# An antibody Fv against a tetratricopeptide repeat domain protein from Cytophagales

Target: MTTLTNPSYIKNNIMKNNKAKLSRSHQAIILMQQAKQLFESNNYNEAIQYYTRVIDLGTTLNNLAYTLYMRGCTYEAVGNIEEACIDWNEAQKLNIVHSLGVDFVEEALSKYQVN

Starting Fv, numbered sequentially along each chain: VH: QVQLQESGPGLVKPSETLSLTCTVSGGLISLPGNVWGWIRQPPGKGLEWIGSIGSSGRTNYNPSLKSRVTISVDTSKNQFSLKMNSMTAADTAVYYCARLEPGLSDVDFDVSGLFIVYWGQGTLVTVSS VL: QSALTQPPSVSGAPGQRVAISCTGSSANIGSGNNVHWYQQLPRTAPKLLIYGSNTRPSGVPDRFSGSQSGTSASLVITGLQPEDEADYFCQSAGDDRTTLVFGTGTKVTVL

Backbone model:
Amino acid sequence: MTTLTNPSYIKNNIMKNNKAKLSRSHQAIILMQQAKQLFESNNYNEAIQYYTRVIDLGTTLNNLAYTLYMRGCTYEAVGNIEEACIDWNEAQKLNIVHSLGVDFVEEALSKYQVN
Amino acid sequence: QVQLQESGPGLVKPSETLSLTCTVSGGLISLPGNVWGWIRQPPGKGLEWIGSIGSSGRTNYNPSLKSRVTISVDTSKNQFSLKMNSMTAADTAVYYCARLEPGLSDVDFDVSGLFIVYWGQGTLVTVSS
Amino acid sequence: QSALTQPPSVSGAPGQRVAISCTGSSANIGSGNNVHWYQQLPRTAPKLLIYGSNTRPSGVPDRFSGSQSGTSASLVITGLQPEDEADYFCQSAGDDRTTLVFGTGTKVTVL
């Protein structure tokens, strides 16, 4: 039996509109942290599943860009270079303001000499 | 679970080069999606970012220090390092190594920035003759 | 790049609410740069307290909260405890977003 998303949000439905967005973004952040732990412990198939759940859940553009980048890195780690490049190209299309001093997506794509 | 430990001399003479190393345990420095950095704090004062290096080796430096700072990675030892030339008394500080991560946001219009998720313990470097 | 401005100190009695401001400019916080917060207990390394303007990492009590509006961010401590006596620093990206800039720091004193 699956439950609806966080029951406390259902019980506090008066602020539903803005709280629902924050709830999904908080859920996405939790999933992204879990996925990163799985990636760092070489649990690549599970990491892909968690990153995919973030994408399906819908989140902020910044979180989505990082998630696509990391899922691409996870595909790369298991040898799925075509899938990795698809995710990295999708991350690049989001046109996120670079805040890292490093363009992760550009660096990843450059390894495979995509014009 | 990632742990960071600074090592290097606690005393440096004026005009000499500081060399510090950060040893990373509980994780690989070469993994993508992480940035490694150096921050310092003069005694009784605030924090100053020195610079950072990504998994590809690309660096970013504080413009005020850029001319005399080099950050590098040795993946075989799971370490990253700071070299700072031409030390003066003004460079006396506690030096921290750090793991930085992209800022995550639950608000669409915020611009993510790097934040420090793990700090080393810090090492005091005194610049004195 | 100028440091973000924080009050040098704030104080409160146990159980009270204190707030710490972190003020930048239209070129950084005002353009949407996130604000992060660190707690530095006496003679220790700083420790992440709030990231992404309002998110608490695991282990940070819910009496700490963060918010951001305009060119400023705020850290609020409700139910002030003696162990909250520390220095607090905000941090964001600089104007060009390839650098990190810290706030000037705030000492919280518990009366």

All structures and binding effects here are predictions, not measurements, and they may be mistaken.

## CDR-H1 and the CDR-H3 contact with the target's 96–102 loop

The first candidate had serine in place of VH Leu31, which had packed on the target's Phe39 and Glu40, and glutamate in place of VH Gly113, which had grazed target Ser99. Computed binding went up, and this candidate became the incumbent. Ser31 only brushed the leucine's partners, but Glu113 packed on Ser99, and VH Pro102 and Ser112 settled against target His98. A closer fit to this loop may have outweighed the loss in CDR-H1.

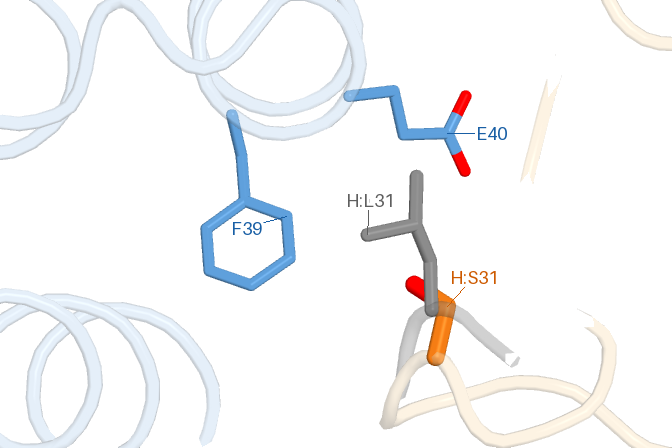
Serine in place of VH Leu31 beside target Phe39 and Glu40, with the old side chain gray, the new one orange and the target blue. These views use one predicted model apiece and draw its polar contacts as dashes; the text counts only contacts that most of the models share.

Next came glycine in place of VH Ser112 and valine in place of VH Leu114. The serine had formed backbone hydrogen bonds with target Val97 and Ser99, and the leucine had packed on target Leu100 and Val102. Computed binding fell sharply. Gly112 kept the backbone pairing, but Val114 reached only Leu100. A shorter hydrophobic side chain and a more flexible backbone could both have contributed.

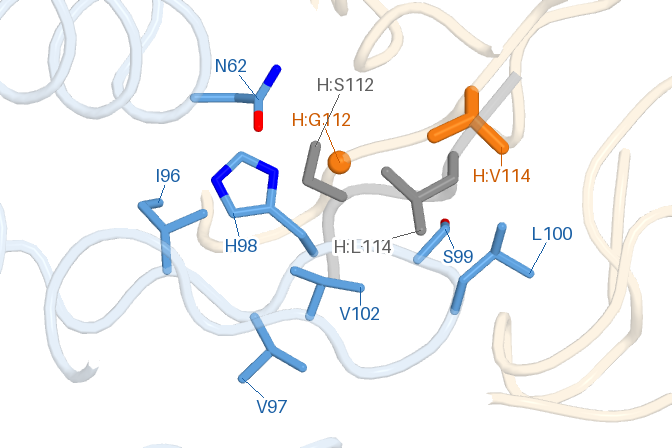
Glycine in place of VH Ser112 and valine in place of VH Leu114, along target residues Ile96 to Leu100 and Val102.

## CDR-H2 and the target's helices

One candidate put arginine in place of both VH Ser56, a hydrogen-bond partner of target Glu107, and VH Glu101, which had formed a salt bridge with target Lys36. Computed binding went far down. No reliable pose emerged, so the cause was uncertain, although a positive charge facing Lys36 would be expected to repel it.

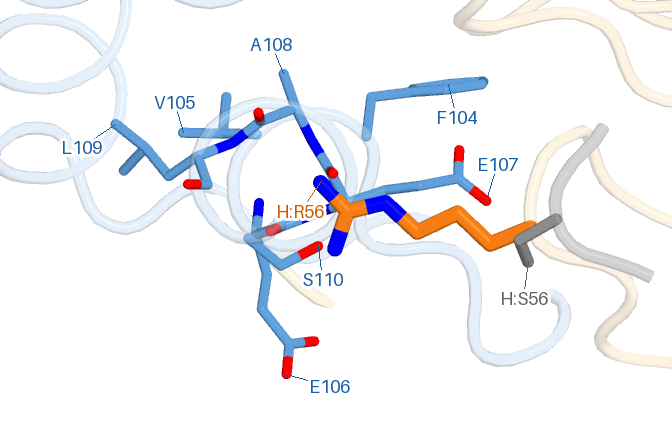
Arginine in place of VH Ser56, laid onto the earlier pose near target Glu106 and Glu107.

Lysine in place of VH Asn60 was paired with phenylalanine in place of VH Leu104. The asparagine had hydrogen-bonded to the backbone of target Leu100, and the leucine had rested on target Ile29 and Met32. The pair lowered computed binding. Lys60 lost the hydrogen bond, and Phe104 traded Ile29 for target Tyr66, perhaps because a flat ring fitted this patch less well than a branched chain.

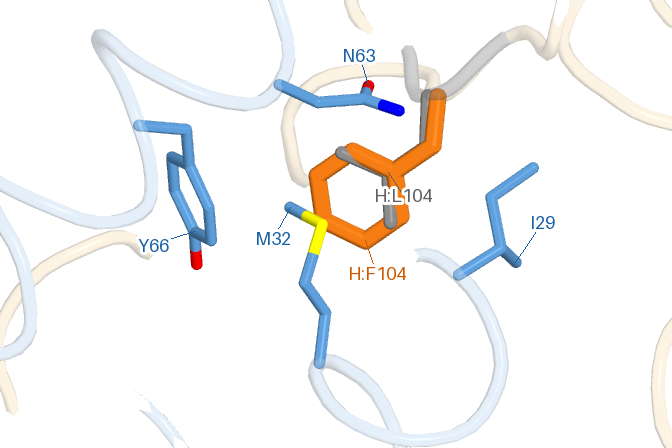
Phenylalanine in place of VH Leu104 among target Ile29, Met32, Asn63 and Tyr66.

## Around the target's Val97 and Leu100

Tryptophan in place of VH Ser112, beside target His98, came with methionine in place of VH Leu114, on target Leu100 and Val102. Computed binding held about level, and the incumbent stayed. Trp112 kept the backbone pairing and spread over target Tyr66, Tyr69 and Phe104, while Met114 reached Leu100 and Phe104. Losses elsewhere, including VH Leu104's packing on target Ile29, may have offset the added surface.

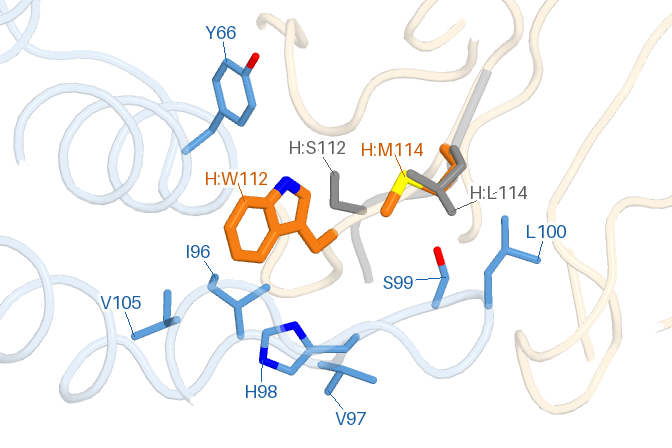
Tryptophan in place of VH Ser112 and methionine in place of VH Leu114, near target Tyr66, Ile96, His98 and Leu100.

Another candidate had alanine in place of VH Ser31 and proline in place of VH Arg58. The serine had lightly touched target Phe39 and Glu40, and the arginine target Gly101 and Asp103. A steep drop in computed binding followed. Ala31 made no lasting contact, Pro58 grazed target Glu107, and backbone hydrogen bonds to target Tyr66 and Asn62 disappeared elsewhere. Since the replaced contacts were slight, proline may have distorted CDR-H2.

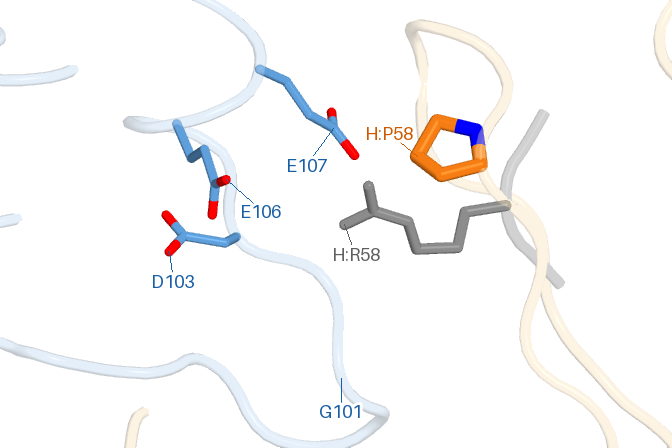
Proline in place of VH Arg58 near target Gly101, Asp103, Glu106 and Glu107.

Methionine in place of VH Asp108 was tried with threonine in place of VH Ser112, the backbone partner of target Val97 and Ser99. The aspartate had packed on target Thr60 and hydrogen-bonded to the backbone of Leu61. Computed binding went down. Met108 found no stable partner, and Thr112 lost the pairing with Val97. Either edit could have loosened the hold of CDR-H3 on the target's main chain.

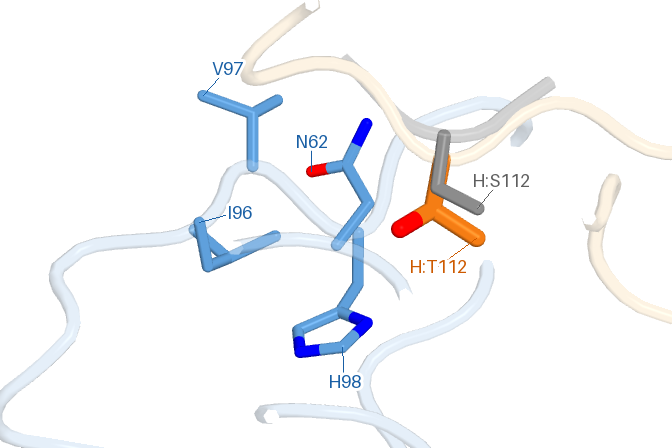
Threonine in place of VH Ser112 beside target Asn62, Ile96, Val97 and His98.

The next edits were histidine in place of VH Asn60, which bonded to target Leu100, and methionine in place of VH Glu101, the partner of target Lys36. Again computed binding declined. His60 preserved the asparagine's contacts, whereas Met101 merely brushed target Tyr66, and the hydrogen bonds of CDR-H1 rearranged. The missing salt bridge was the likelier cause.

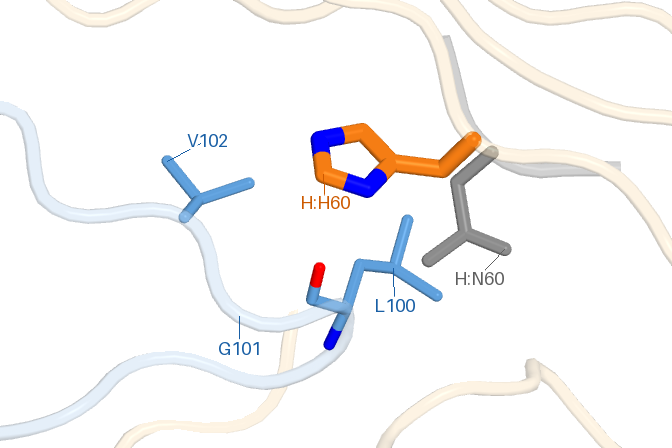
Histidine in place of VH Asn60 beside target Leu100, Gly101 and Val102.

## CDR-H3 at the target's His26, and CDR-L3

One candidate combined alanine in place of VH Gly103, glutamate in place of VH Asp106 and tyrosine in place of VL Arg97. The glycine had no regular contact, the aspartate lay against target Ser25 and His26, and the arginine packed on target Ser99 and paired with the backbone of Leu100. Computed binding rose, and all three edits passed into the incumbent. Ala103's backbone bonded to target Asn62, Glu106 hydrogen-bonded to His26, and Tyr97 added packing on target Val97. A stiffer loop, a longer acid and an aromatic surface were all plausible contributors.

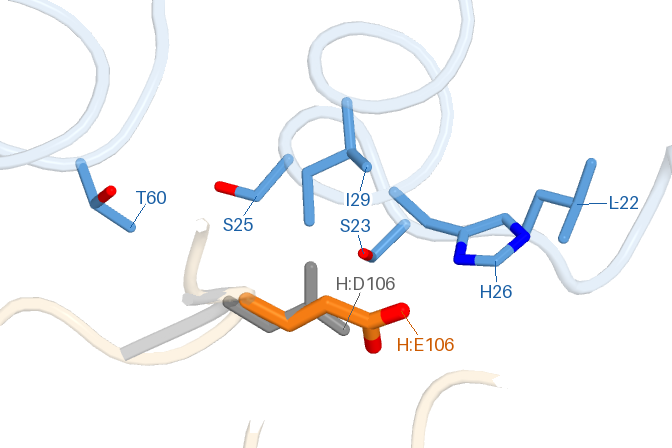
Glutamate in place of VH Asp106 near target Ser25, His26 and Ile29.

Asparagine in place of VH Ser56, tyrosine in place of VH Glu106 and glutamine in place of VH Ser112 followed. The old residues had bonded, respectively, to target Glu107, His26 and the Val97–Ser99 backbone. This sent computed binding down. Asn56 and Gln112 largely preserved those contacts, but Tyr106 gave up the hydrogen bond for packing on target Leu22, Ser25, His26 and Ile29. VH Gly33 and Ala103 also lost backbone bonds, suggesting that broader packing did not repay the polar losses.

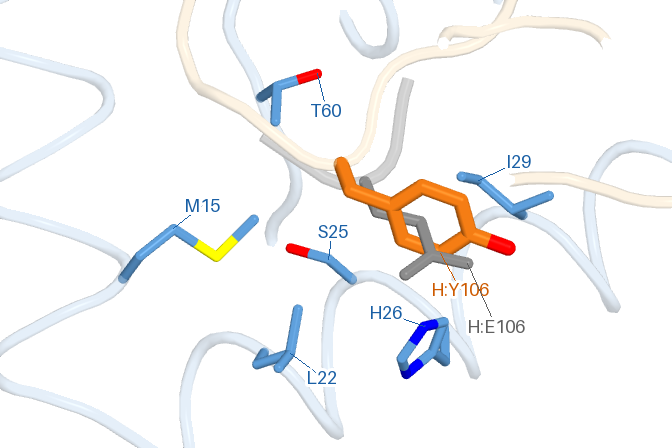
Tyrosine in place of VH Glu106 near target Leu22, Ser25, His26 and Ile29, with the old binder laid onto the new pose.

## The target's Lys36, Phe39 and Glu40

Leucine in place of VH Pro32 came with tyrosine in place of VH Arg99 and leucine in place of VL Thr98. The proline had packed on target Phe39, Tyr69 and Cys73, the arginine had formed a salt bridge with target Glu40, and the threonine had grazed target Leu100. Computed binding plunged. With no dependable pose to inspect, the loss of the proline's fit or of the salt bridge could only be suspected.

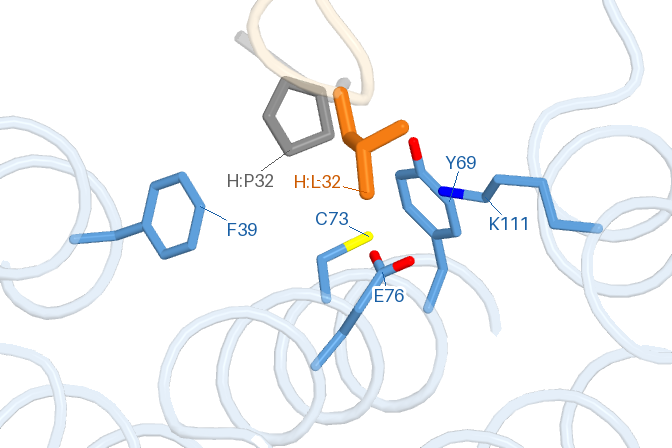
Leucine in place of VH Pro32, laid onto the earlier pose near target Phe39, Tyr69 and Cys73.

Tyrosine in place of VH Asn34, which had hydrogen-bonded to target Lys36, was joined by leucine in place of VL Ala93, which had no consistent contact. Up went computed binding, giving a new incumbent. Tyr34 packed on Lys36 and hydrogen-bonded to target Glu40, while Leu93 reached target Ser99. Tyrosine probably suited this spot because its ring can lie along a lysine's aliphatic stem while its hydroxyl meets a carboxylate, though the leucine may have shared the credit.

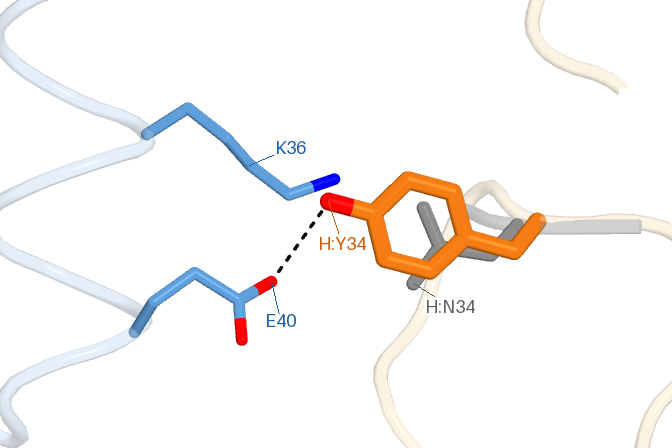
Tyrosine in place of VH Asn34 beside target Lys36 and Glu40.

## VL and the interface rim

A further candidate had valine in place of VH Leu100, phenylalanine in place of VL Ser58 and arginine in place of VL Leu100. The VH leucine had grazed the target's own Leu100, the VL leucine had packed on it, and the serine had no stable contact. Computed binding dropped a long way. The valine and arginine both packed on target Leu100 and Phe58 stayed clear, but the pose shifted and VH Arg58 lost a salt bridge with target Glu107. Placing a charge against a hydrophobic side chain was probably costly.

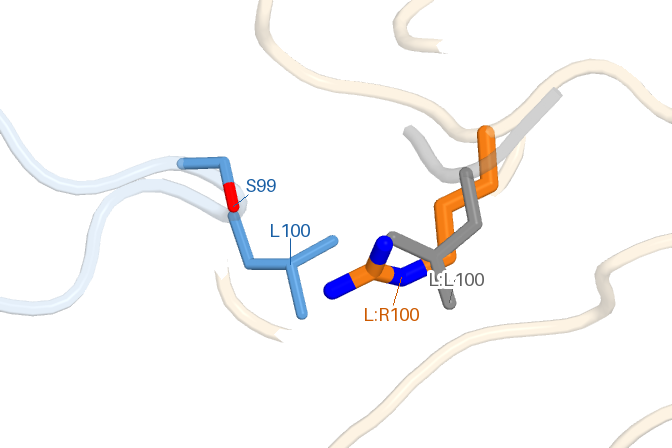
Arginine in place of VL Leu100 beside target Ser99 and Leu100.

Aspartate in place of VH Glu113, aspartate in place of VL Arg56 and alanine in place of VL Thr98 altered peripheral residues. The glutamate had by then only brushed target Ser99, the threonine had grazed target Leu100, and the arginine had no regular partner. Computed binding scarcely moved, so the incumbent remained. VL Asp56 formed a salt bridge with target Lys16, but in the shifted pose VH Arg58 lost its bridge to target Glu107. The new exposed ion pair was perhaps worth little.

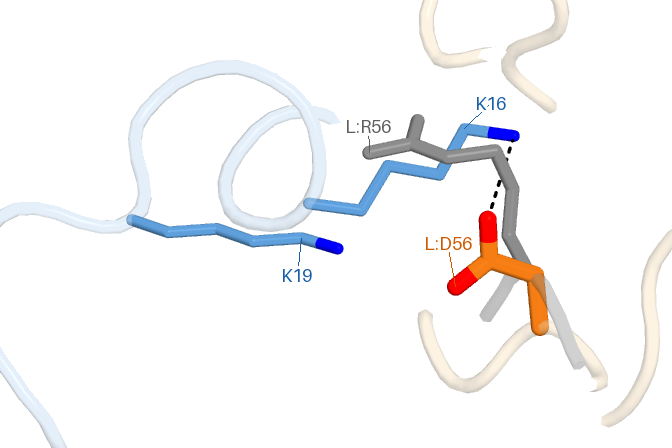
Aspartate in place of VL Arg56 near target Lys16 and Lys19, with the old binder laid onto the new pose.

Histidine in place of VH Arg58, which now formed salt bridges with target Glu106 and Glu107, accompanied methionine in place of the unengaged VL Arg56. Computed binding was essentially unchanged, and neither edit was kept. Met56 stayed clear, while His58 packed on target Gly101 and bonded to its backbone. The salt bridges therefore seemed replaceable.

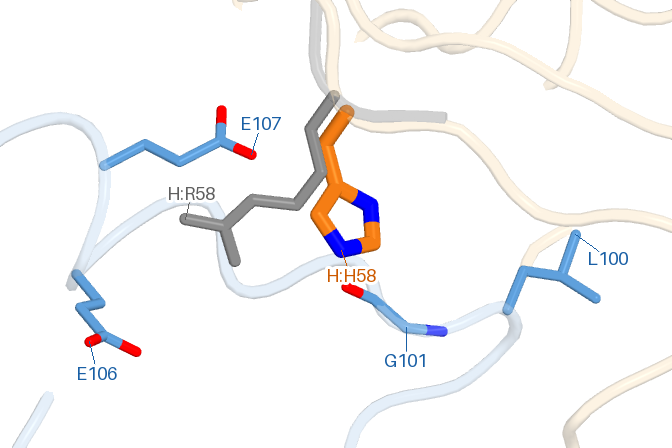
Histidine in place of VH Arg58 near target Leu100, Gly101, Glu106 and Glu107.

## The target's Tyr66, Tyr69 and Phe104

Valine in place of VH Ser52, which had skimmed target Leu100, was combined with phenylalanine in place of VH Val111, which had lightly touched target Asn62, Ile96 and Val97. Computed binding went down. Val52 remained marginal, while Phe111 packed on target Tyr66, Tyr69 and Phe104. The pose shifted, separating VH Pro102 from Tyr66 and VH Trp49 from target Leu100, so the ring may have displaced useful packing.

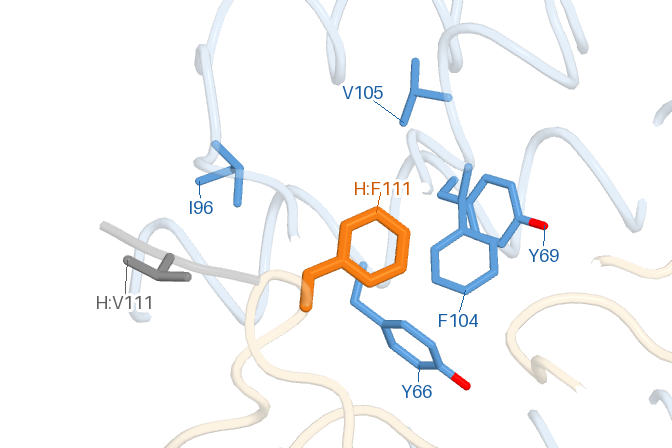
Phenylalanine in place of VH Val111 near target Tyr66, Tyr69 and Phe104, with the old binder laid onto the new pose.

## The complex as a whole

The best design was the incumbent carrying VH Ser31, Tyr34, Ala103, Glu106 and Glu113 with VL Leu93 and Tyr97. Its computed binding stood far above that of the starting Fv, and its interface was predicted with confidence.

Final Fv: VH: QVQLQESGPGLVKPSETLSLTCTVSGGLISSPGYVWGWIRQPPGKGLEWIGSIGSSGRTNYNPSLKSRVTISVDTSKNQFSLKMNSMTAADTAVYYCARLEPALSEVDFDVSELFIVYWGQGTLVTVSS VL: QSALTQPPSVSGAPGQRVAISCTGSSANIGSGNNVHWYQQLPRTAPKLLIYGSNTRPSGVPDRFSGSQSGTSASLVITGLQPEDEADYFCQSLGDDYTTLVFGTGTKVTVL

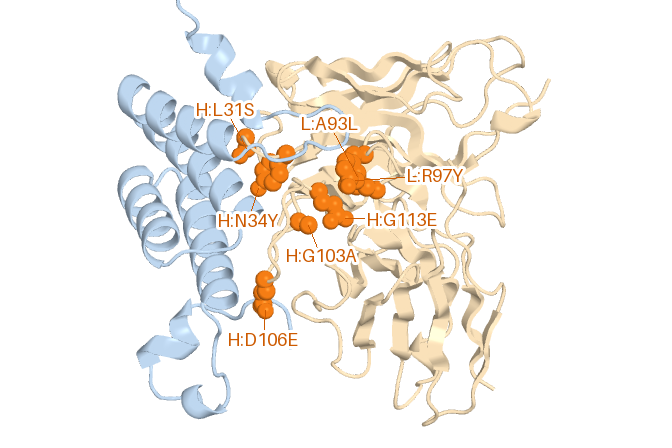
The final complex, with the target pale blue, the binder pale orange and the side chains that differ from the start as orange spheres.

## What the target wants from a binder

Because edits always came in groups, preferences at single positions remain inferences. The predictions favor a CDR-H3 that hydrogen-bonds along the target's 60–63 and 97–99 stretches, with aspartate at VH 108 and serine at VH 112. They favor uncharged packing around target Ser99 and Leu100, supplied by VH Trp49 and Leu114 and by VL Leu93, Tyr97 and Leu100.

On the helices, they favor proline at VH 32 against target Phe39, tyrosine at VH 34 across Lys36 and Glu40, and leucine at VH 104 on Ile29 and Met32. Glutamate suits VH 106 beside target His26, and Arg99 and Glu101 of VH are best retained.

The predictions argue against a positive charge at VH 101 or VL 100, proline at VH 58 and a shorter side chain at VH 114. Large aromatics at VH 104, 106, 111 or 112 found new contacts, yet no candidate carrying one raised computed binding.